Designing a minibinder against a RelE/ParE family toxin

The surface this binder covers consists of two helices and a short N-terminal strand, with hydrophobic side chains set among polar and acidic ones. It belongs to a RelE/ParE family toxin from a type II toxin-antitoxin system of Lentisphaera.

Target: MSNSYKLSNKATQDLIDIMNYTLEEWGSTQVEVYTEQLEHRLQSTSTFPDIGRKHPMLPSHIYYIAEGKHYIFYKKTKTGIEVLRLLHHSVDFIARLSDKL

The starting binder, 80 residues long, meets it with two helices: EEEEEEEDNEEKLMIQIMEAIIERILRALKEAEEEEEGDEGEVEKKRRKIKKLIKVLFVLLRLFLRYLRRRRRRRRRRRQ

Backbone model:
């Protein structure tokens, strides 16, 4: 069974925002590094979806795992994972995620 | 076998993100045309957003071309 990941519309916008900020603050090399690191993390998480953590204040189907200064929030799918959000460690993710779910 | 899977996944993310950026640029251009009458501040804001998106797009394109170059080198090694 092949493992895959996909990004929701909101996760895609989150990533674009992170890339814009990273480019502006640290330059293009850091954008490349972050993209490669994120790709590796998403692939490994799609292969082992249970490696993520749960939070008691979030719905039970939401998992999260750290990558750099951000959390990757995702749910399991039949073929792997769907990334729901990419939020900075300092963001109140309970507030951000509870209004959607 | 494994090589093909790895190459497909790496290509997938970069292509998916680049397509999403292009879509957002096109949307912002259309919205700027619709607002050019009487809302100069919003047009300029969209123009700045488009510039940032184009810069990120070129960074990702460069990364993608580097990936394709690595893939081509690996395929040549295996045939030799």
């Amino acid at each position: 069974m092949s493992n895959s990941y996909k990004l929701s519309n909101k996760a895609t916008q989150d990533l674009i925002d992170i890339m814009n900020y990273t480019l502006e603050e640290w330059g293009s090399t850091q954008v490349e590094v972050y993209t490669e690191q994120l790709e590796h993390r998403l692939q490994s998480t799609s292969t082992f979806p249970d490696i993520g953590r749960k939070h008691p204040m979030l719905p039970s189907h939401i998992y999260y795992i750290a990558e750099g200064k951000h959390y990757i929030f995702y749910k399991k799918t039949k073929t792997g994972i769907e990334v729901l959000r990419l939020l900075h460690h300092s963001v109140d993710f309970i507030a951000r995620l509870s209004d959607k779910l | 076998e494994e090589e093909e899977e790895e190459e497909d996944n790496e290509e997938k993310l970069m292509i998916q993100i680049m397509e999403a950026i292009i879509e957002r640029i096109l949307r912002a251009l259309k919205e700027a045309e619709e607002e050019e009458e009487g809302d100069e501040g919003e047009v300029e804001k969209k123009r700045r957003k488009i510039k940032k998106l184009i810069k990120v797009l070129f960074v990702l394109l460069r990364l993608f071309l580097r990936y394709l170059r690595r893939r081509r080198r690996r395929r040549r090694r295996r045939r030799q």

All structures and effects on binding here come from prediction, with no laboratory measurement. Each step makes substitutions in the binder and compares the result with the reference, the best design so far.

Problem 1. Is V56N predicted to bind better or worse than the reference?

Solution. Better. On the binder's second helix, Val56 rests against target Met19 and Asn20. Asn56 instead hydrogen-bonds to target Asn20 and Glu24 and touches Leu23, so an amide seems to suit this partly polar patch. The pose also shifts, bringing binder Asn9 onto the target's N-terminal segment while binder Val59 leaves target Ser28 and Val31, so the gain need not be local. V56N is carried forward.

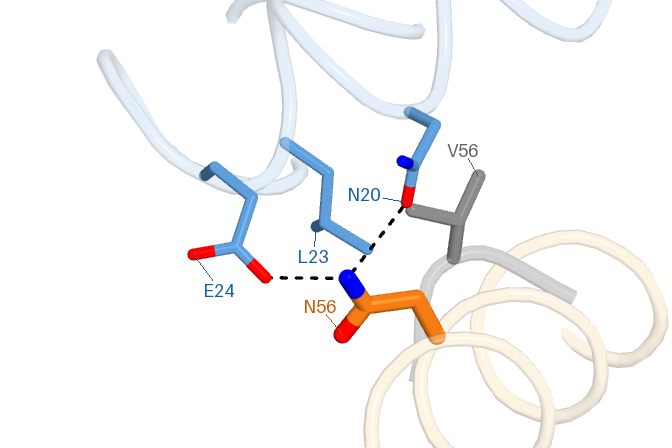
V56N with the old binder laid onto the new pose, showing the old side chain in gray, the new in orange, and target Asn20, Leu23 and Glu24 in blue. Only one of the repeated predictions is pictured each time, with dashes for its possible hydrogen bonds; the text counts only contacts that most of the models share.

Problem 2. Would A20M be preferred for engaging the target?

Solution. No, the reference is predicted to bind far better. Ala20, on the binder's first helix, only grazes target Thr12, Gln13 and Ile16. With methionine the complex cannot be modelled reliably, perhaps because a long side chain has no room there.

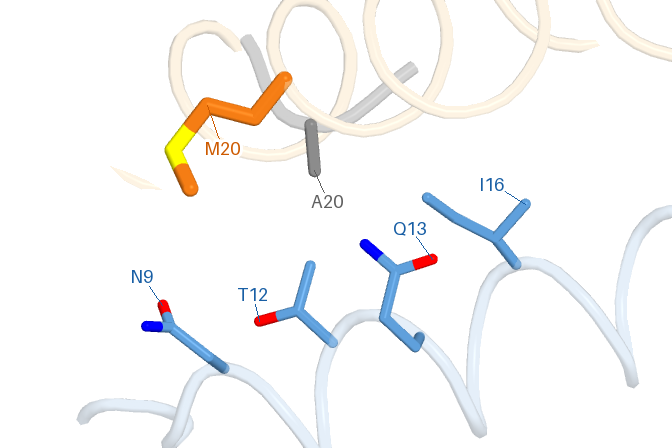
A20M laid onto the earlier pose, near target Thr12, Gln13 and Ile16.

Problem 3. Does V59L raise, lower or preserve predicted binding?

Solution. It lowers it sharply. Binder Val59 sits against target Leu23, and leucine yields no trustworthy pose. Both side chains are hydrophobic, so the extra reach or different branching is the likely difficulty.

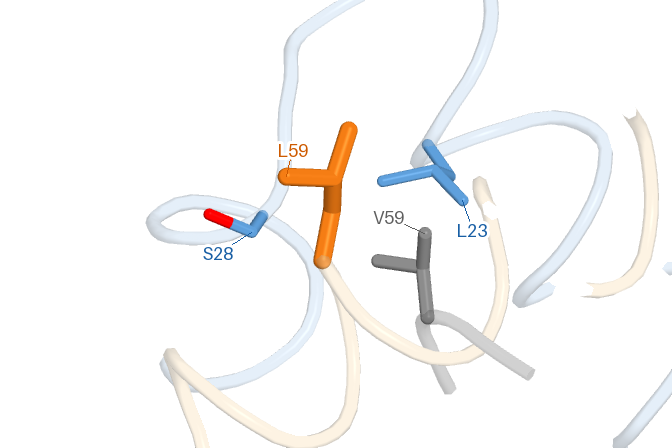
V59L laid onto the earlier pose, near target Leu23 and Ser28.

Problem 4. Only improvements are worth keeping. Does A20I qualify?

Solution. It does not; predicted binding falls steeply. Binder Ile20 presses on target Thr12 and Ile16, which alanine hardly reaches, and new contacts appear elsewhere. These additions do not explain the loss, though the methionine result also suggests that bulk is unwelcome here.

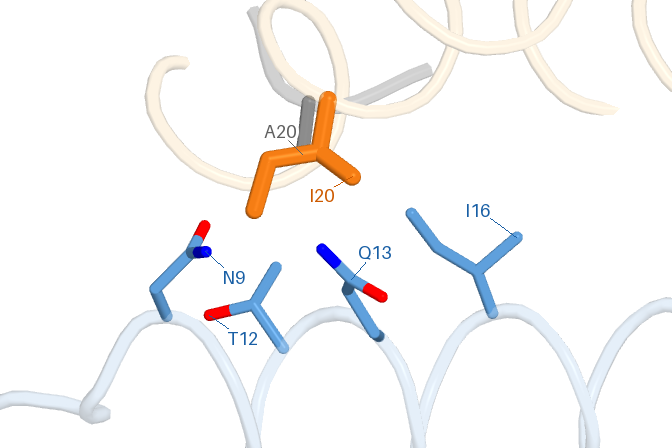
A20I beside target Thr12, Gln13 and Ile16.

Problem 5. What does E10V/R24I/L60F/F64L do to the modelled complex?

Solution. It weakens it greatly, leaving no reliable pose. Binder Glu10 no longer faces the like charge of target Glu39, but Arg24's bonds to target Gln13 and Asp17 are given up. Binder Leu60 and Phe64, both against target Met19, also change size. The blame cannot be apportioned.

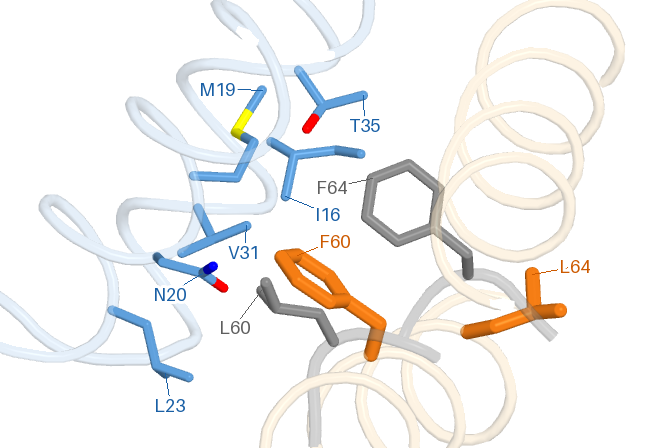
L60F/F64L among target Met19, Leu23, Val31 and Thr35.

Problem 6. Should E6M/E10K/M14Y/N56I bind better or worse than the reference?

Solution. Better, by prediction. Binder Lys10 replaces a likely repulsion with a salt bridge to target Glu39, and Met6 settles on target Gln43. Binder Tyr14 only brushes target Thr35 and Glu36. Binder Ile56 trades hydrogen bonds for packing across target Met19, Asn20 and Leu23, so an amide there is not essential. The pose shifts, and no single substitution can take the credit. All four are carried forward.

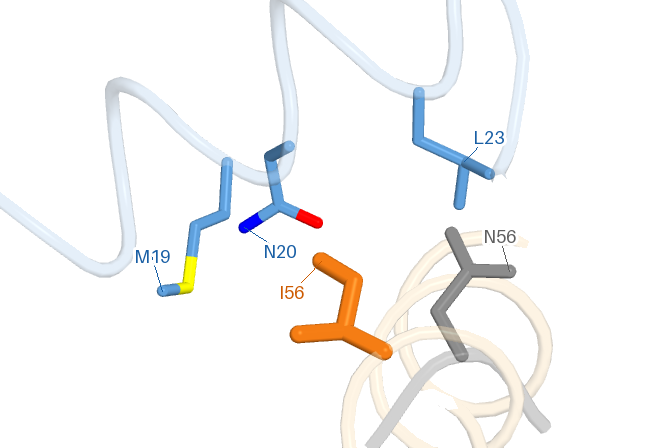
N56I with the old binder laid onto the new pose, beside target Met19, Asn20 and Leu23.

Problem 7. Would E5S/N9L/K10Y/A20Y be preferred over the reference?

Solution. No, predicted binding is far worse, with no dependable pose. Binder Leu9 cannot supply Asn9's side-chain hydrogen bonding near target Asn3 and Gln43, Tyr10 lacks the charge to pair with target Glu39, and Tyr20 brings bulk where methionine and isoleucine fared badly. Any of these could contribute.

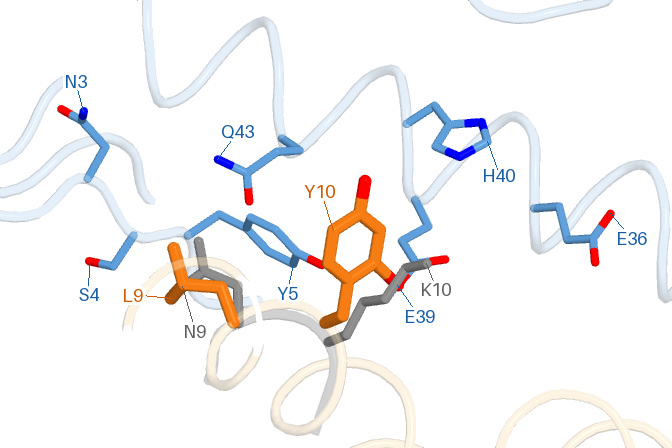
N9L/K10Y near target Asn3, Tyr5, Glu39 and Gln43.

Problem 8. Does E5D/K10R/Q16I/K52E raise, lower or preserve predicted binding?

Solution. It lowers it. Binder Ile16 loses Gln16's hydrogen bonds to target Thr12 and the Leu7 backbone. Binder Glu52 reverses the charge that paired with target Glu24. In the shifted pose, binder Asp5 and Arg10 make little contact, and Asn9 loses its hydrogen bonds. The lost polar pairings plausibly account for the decline.

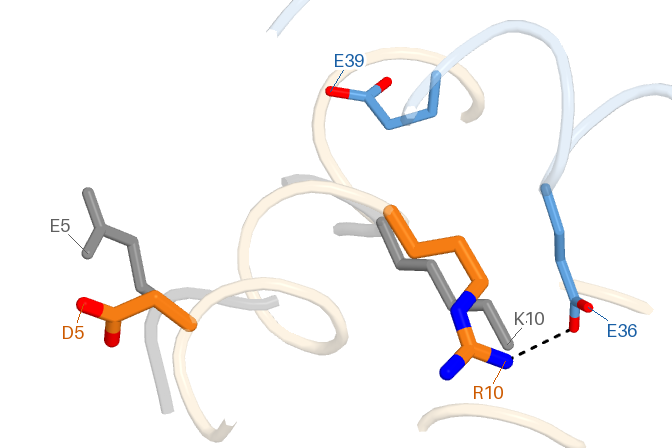
K10R/E5D with the old binder laid onto the new pose, and target Glu36 and Glu39.

Problem 9. Does E5L/Q16K/K55L/V59H qualify as an improvement?

Solution. No, expected binding drops heavily, and no pose is credible. Binder Gln16's bonding amide is replaced, as is Lys55 beside target Leu23. Binder Val59, now against target Ser28, Val31 and Glu32, becomes a larger, polar ring. That echoes V59L, although the cause is not isolated.

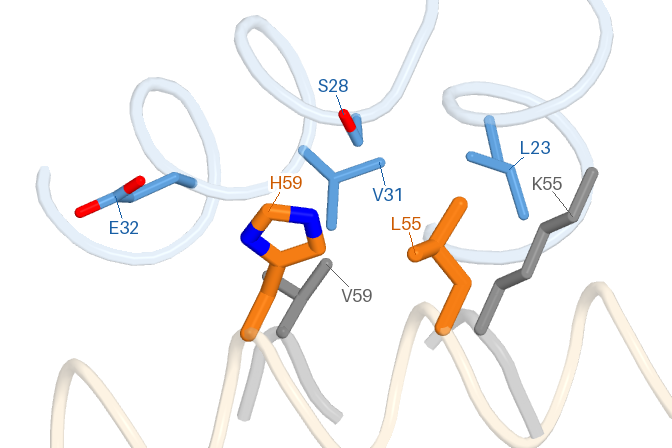
V59H/K55L near target Leu23, Ser28, Val31 and Glu32.

Problem 10. What does E2L/M6F/K10P/R66K do to the strength of the complex?

Solution. Nothing notable is predicted. Binder Leu2 makes no lasting contact, and Phe6 touches target Asn3 instead of Gln43. Binder Pro10 still meets target Glu39 without a salt bridge, while Lys66 pairs with target Glu36 as well as Glu32. Gains and losses may cancel, and the reference stays.

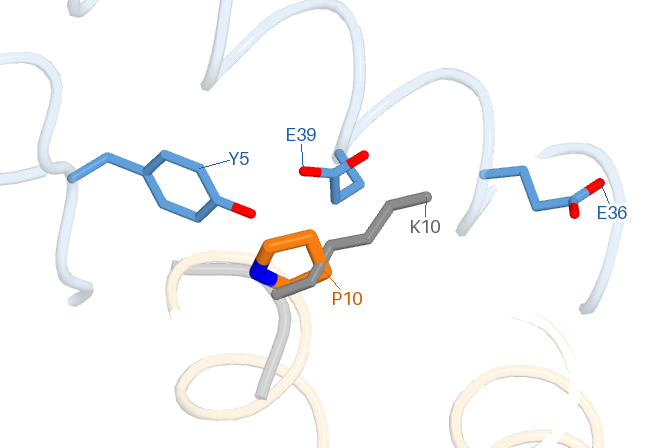
K10P near target Tyr5, Glu36 and Glu39.

Problem 11. Is R24N predicted to bind better or worse?

Solution. Neither; about the same. Binder Asn24 keeps a hydrogen bond to target Gln13 but loses arginine's contacts with the Gln13 backbone, Ile16 and Asp17. Those extras, including the salt bridge, appear dispensable.

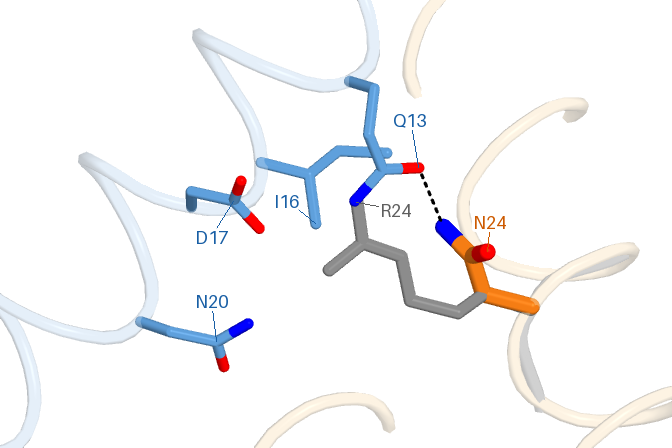
R24N beside target Gln13, Ile16 and Asp17.

Problem 12. Would N9K be preferred for engaging the target?

Solution. No, the reference is predicted to bind better. Binder Lys9 still hydrogen-bonds to the backbone of target Asn3, but loses the packing on Tyr5 and the bond to Gln43. Asparagine's short amide seems better able to link the target's N-terminal segment with the neighboring helix.

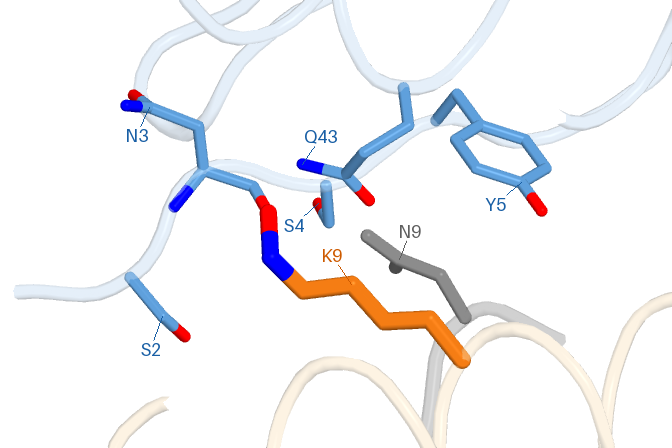
N9K among target Asn3, Ser4, Tyr5 and Gln43.

Problem 13. Does L13F raise, lower or preserve predicted binding?

Solution. It preserves it. Binder Phe13 keeps leucine's contacts with target Tyr5, Leu7 and Glu39 and adds Leu15, Thr35 and Leu42, while binder Lys10 loses its salt bridge. This largely hydrophobic pocket apparently accepts a ring without any net gain.

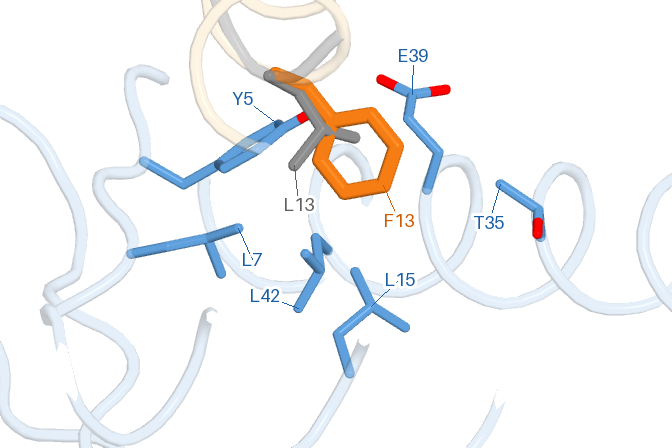
L13F among target Tyr5, Leu7, Leu15 and Leu42.

Problem 14. Does E5L/Y14H/Q16F/K52M earn a place as an improvement?

Solution. It does not; predicted binding is much lower. Binder His14 gains a hydrogen bond to target Glu39, but Phe16 makes no stable contact and Leu5 almost none. Binder Met52 touches target Asn20 and Leu23 without pairing with Glu24. As in step 8, the polar bonds at binder positions 16 and 52 vanish together, making both suspects.

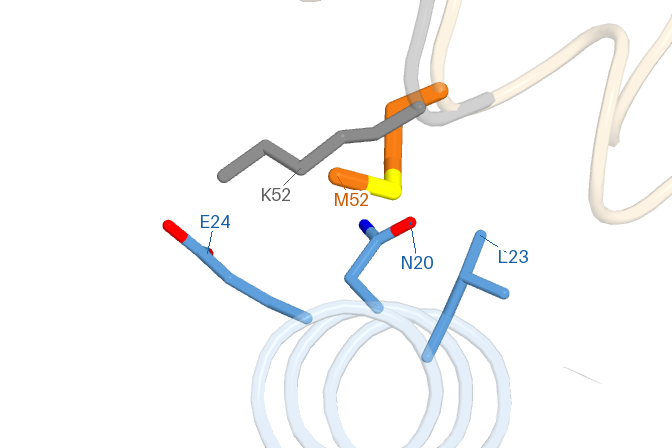
K52M beside target Asn20, Leu23 and Glu24.

Problem 15. What does K10R do to the modelled complex?

Solution. Nothing notable. Binder Arg10 packs and pairs with target Glu39 just as lysine does, so either positive side chain seems to serve.

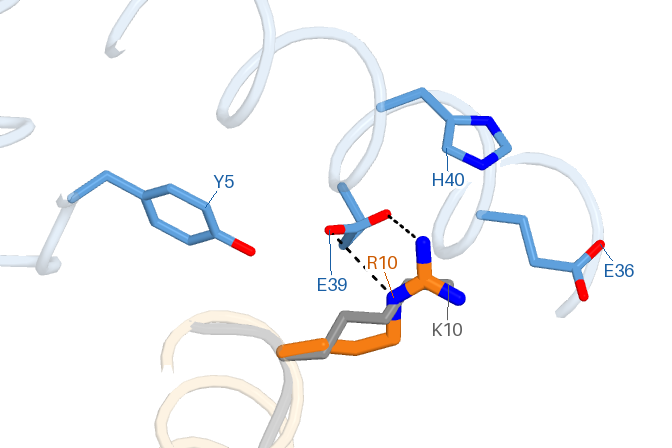
K10R near target Glu36, Glu39 and His40.

Problem 16. Should A20G bind better or worse than the reference?

Solution. Neither; the prediction is about the same. Binder Gly20 just skims target Ile16, and binder Lys10's salt bridge disappears with no evident cost. Shrinking position 20 is tolerated where enlarging it is not, which suggests a tight gap.

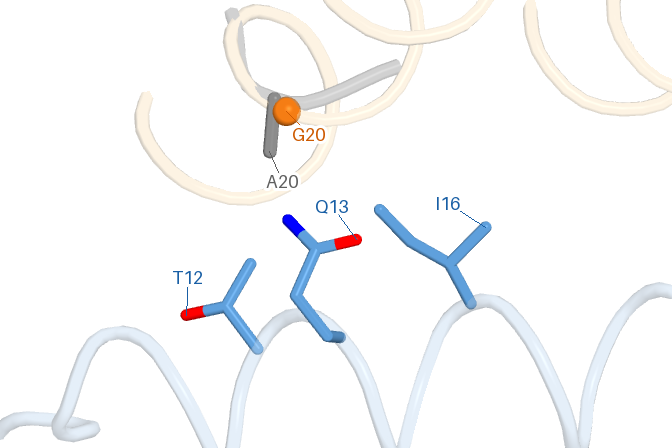
A20G near target Thr12, Gln13 and Ile16.

Problem 17. Would E5D be preferred over the reference?

Solution. No, neither is predicted to bind better. Binder Asp5 touches target Ser2 instead of Asn3, an exchange at the edge of the interface. Since E5D and K10R are each neutral alone, the loss in step 8 more likely stems from Q16I, K52E or the combination.

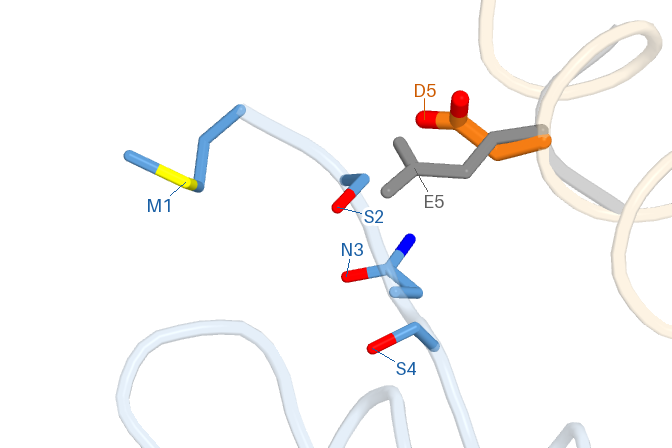
E5D beside target Ser2 and Asn3.

The best design is the one from step 6, which differs from the start by E6M/E10K/M14Y/V56I. Its interface is modelled with confidence, and it is predicted to bind far better than the start: EEEEEMEDNKEKLYIQIMEAIIERILRALKEAEEEEEGDEGEVEKKRRKIKKLIKILFVLLRLFLRYLRRRRRRRRRRRQ

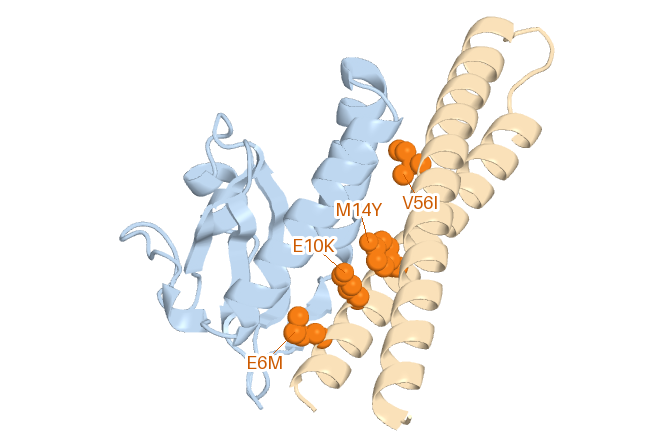
The final complex, with the target pale blue, the binder pale orange and side chains that differ from the start as orange spheres.

For this target, the predictions favor a hydrophobic center bordered by polar partners. Binder position 13 takes leucine or phenylalanine against target Tyr5 and Leu7. Binder Ile17, Ile21, Ile56 and Leu60 cover target Leu15, Ile16, Met19 and Leu23, though position 56 also accommodates asparagine. Position 20 should stay alanine or glycine, and position 59 valine.

At the border, the predictions favor binder Asn9 between target Asn3 and Gln43, and a hydrogen-bonding side chain at position 24 facing target Gln13. Binder Gln16 and Lys52 look worth keeping, although neither is tested alone. Positive side chains at binder positions 10, 62 and 66 complement target Glu39 and Glu32, but the salt bridge at 10 appears optional. Avoid bulk at 20 and 59 and lysine at 9, and do not assume that more contacts mean stronger predicted binding.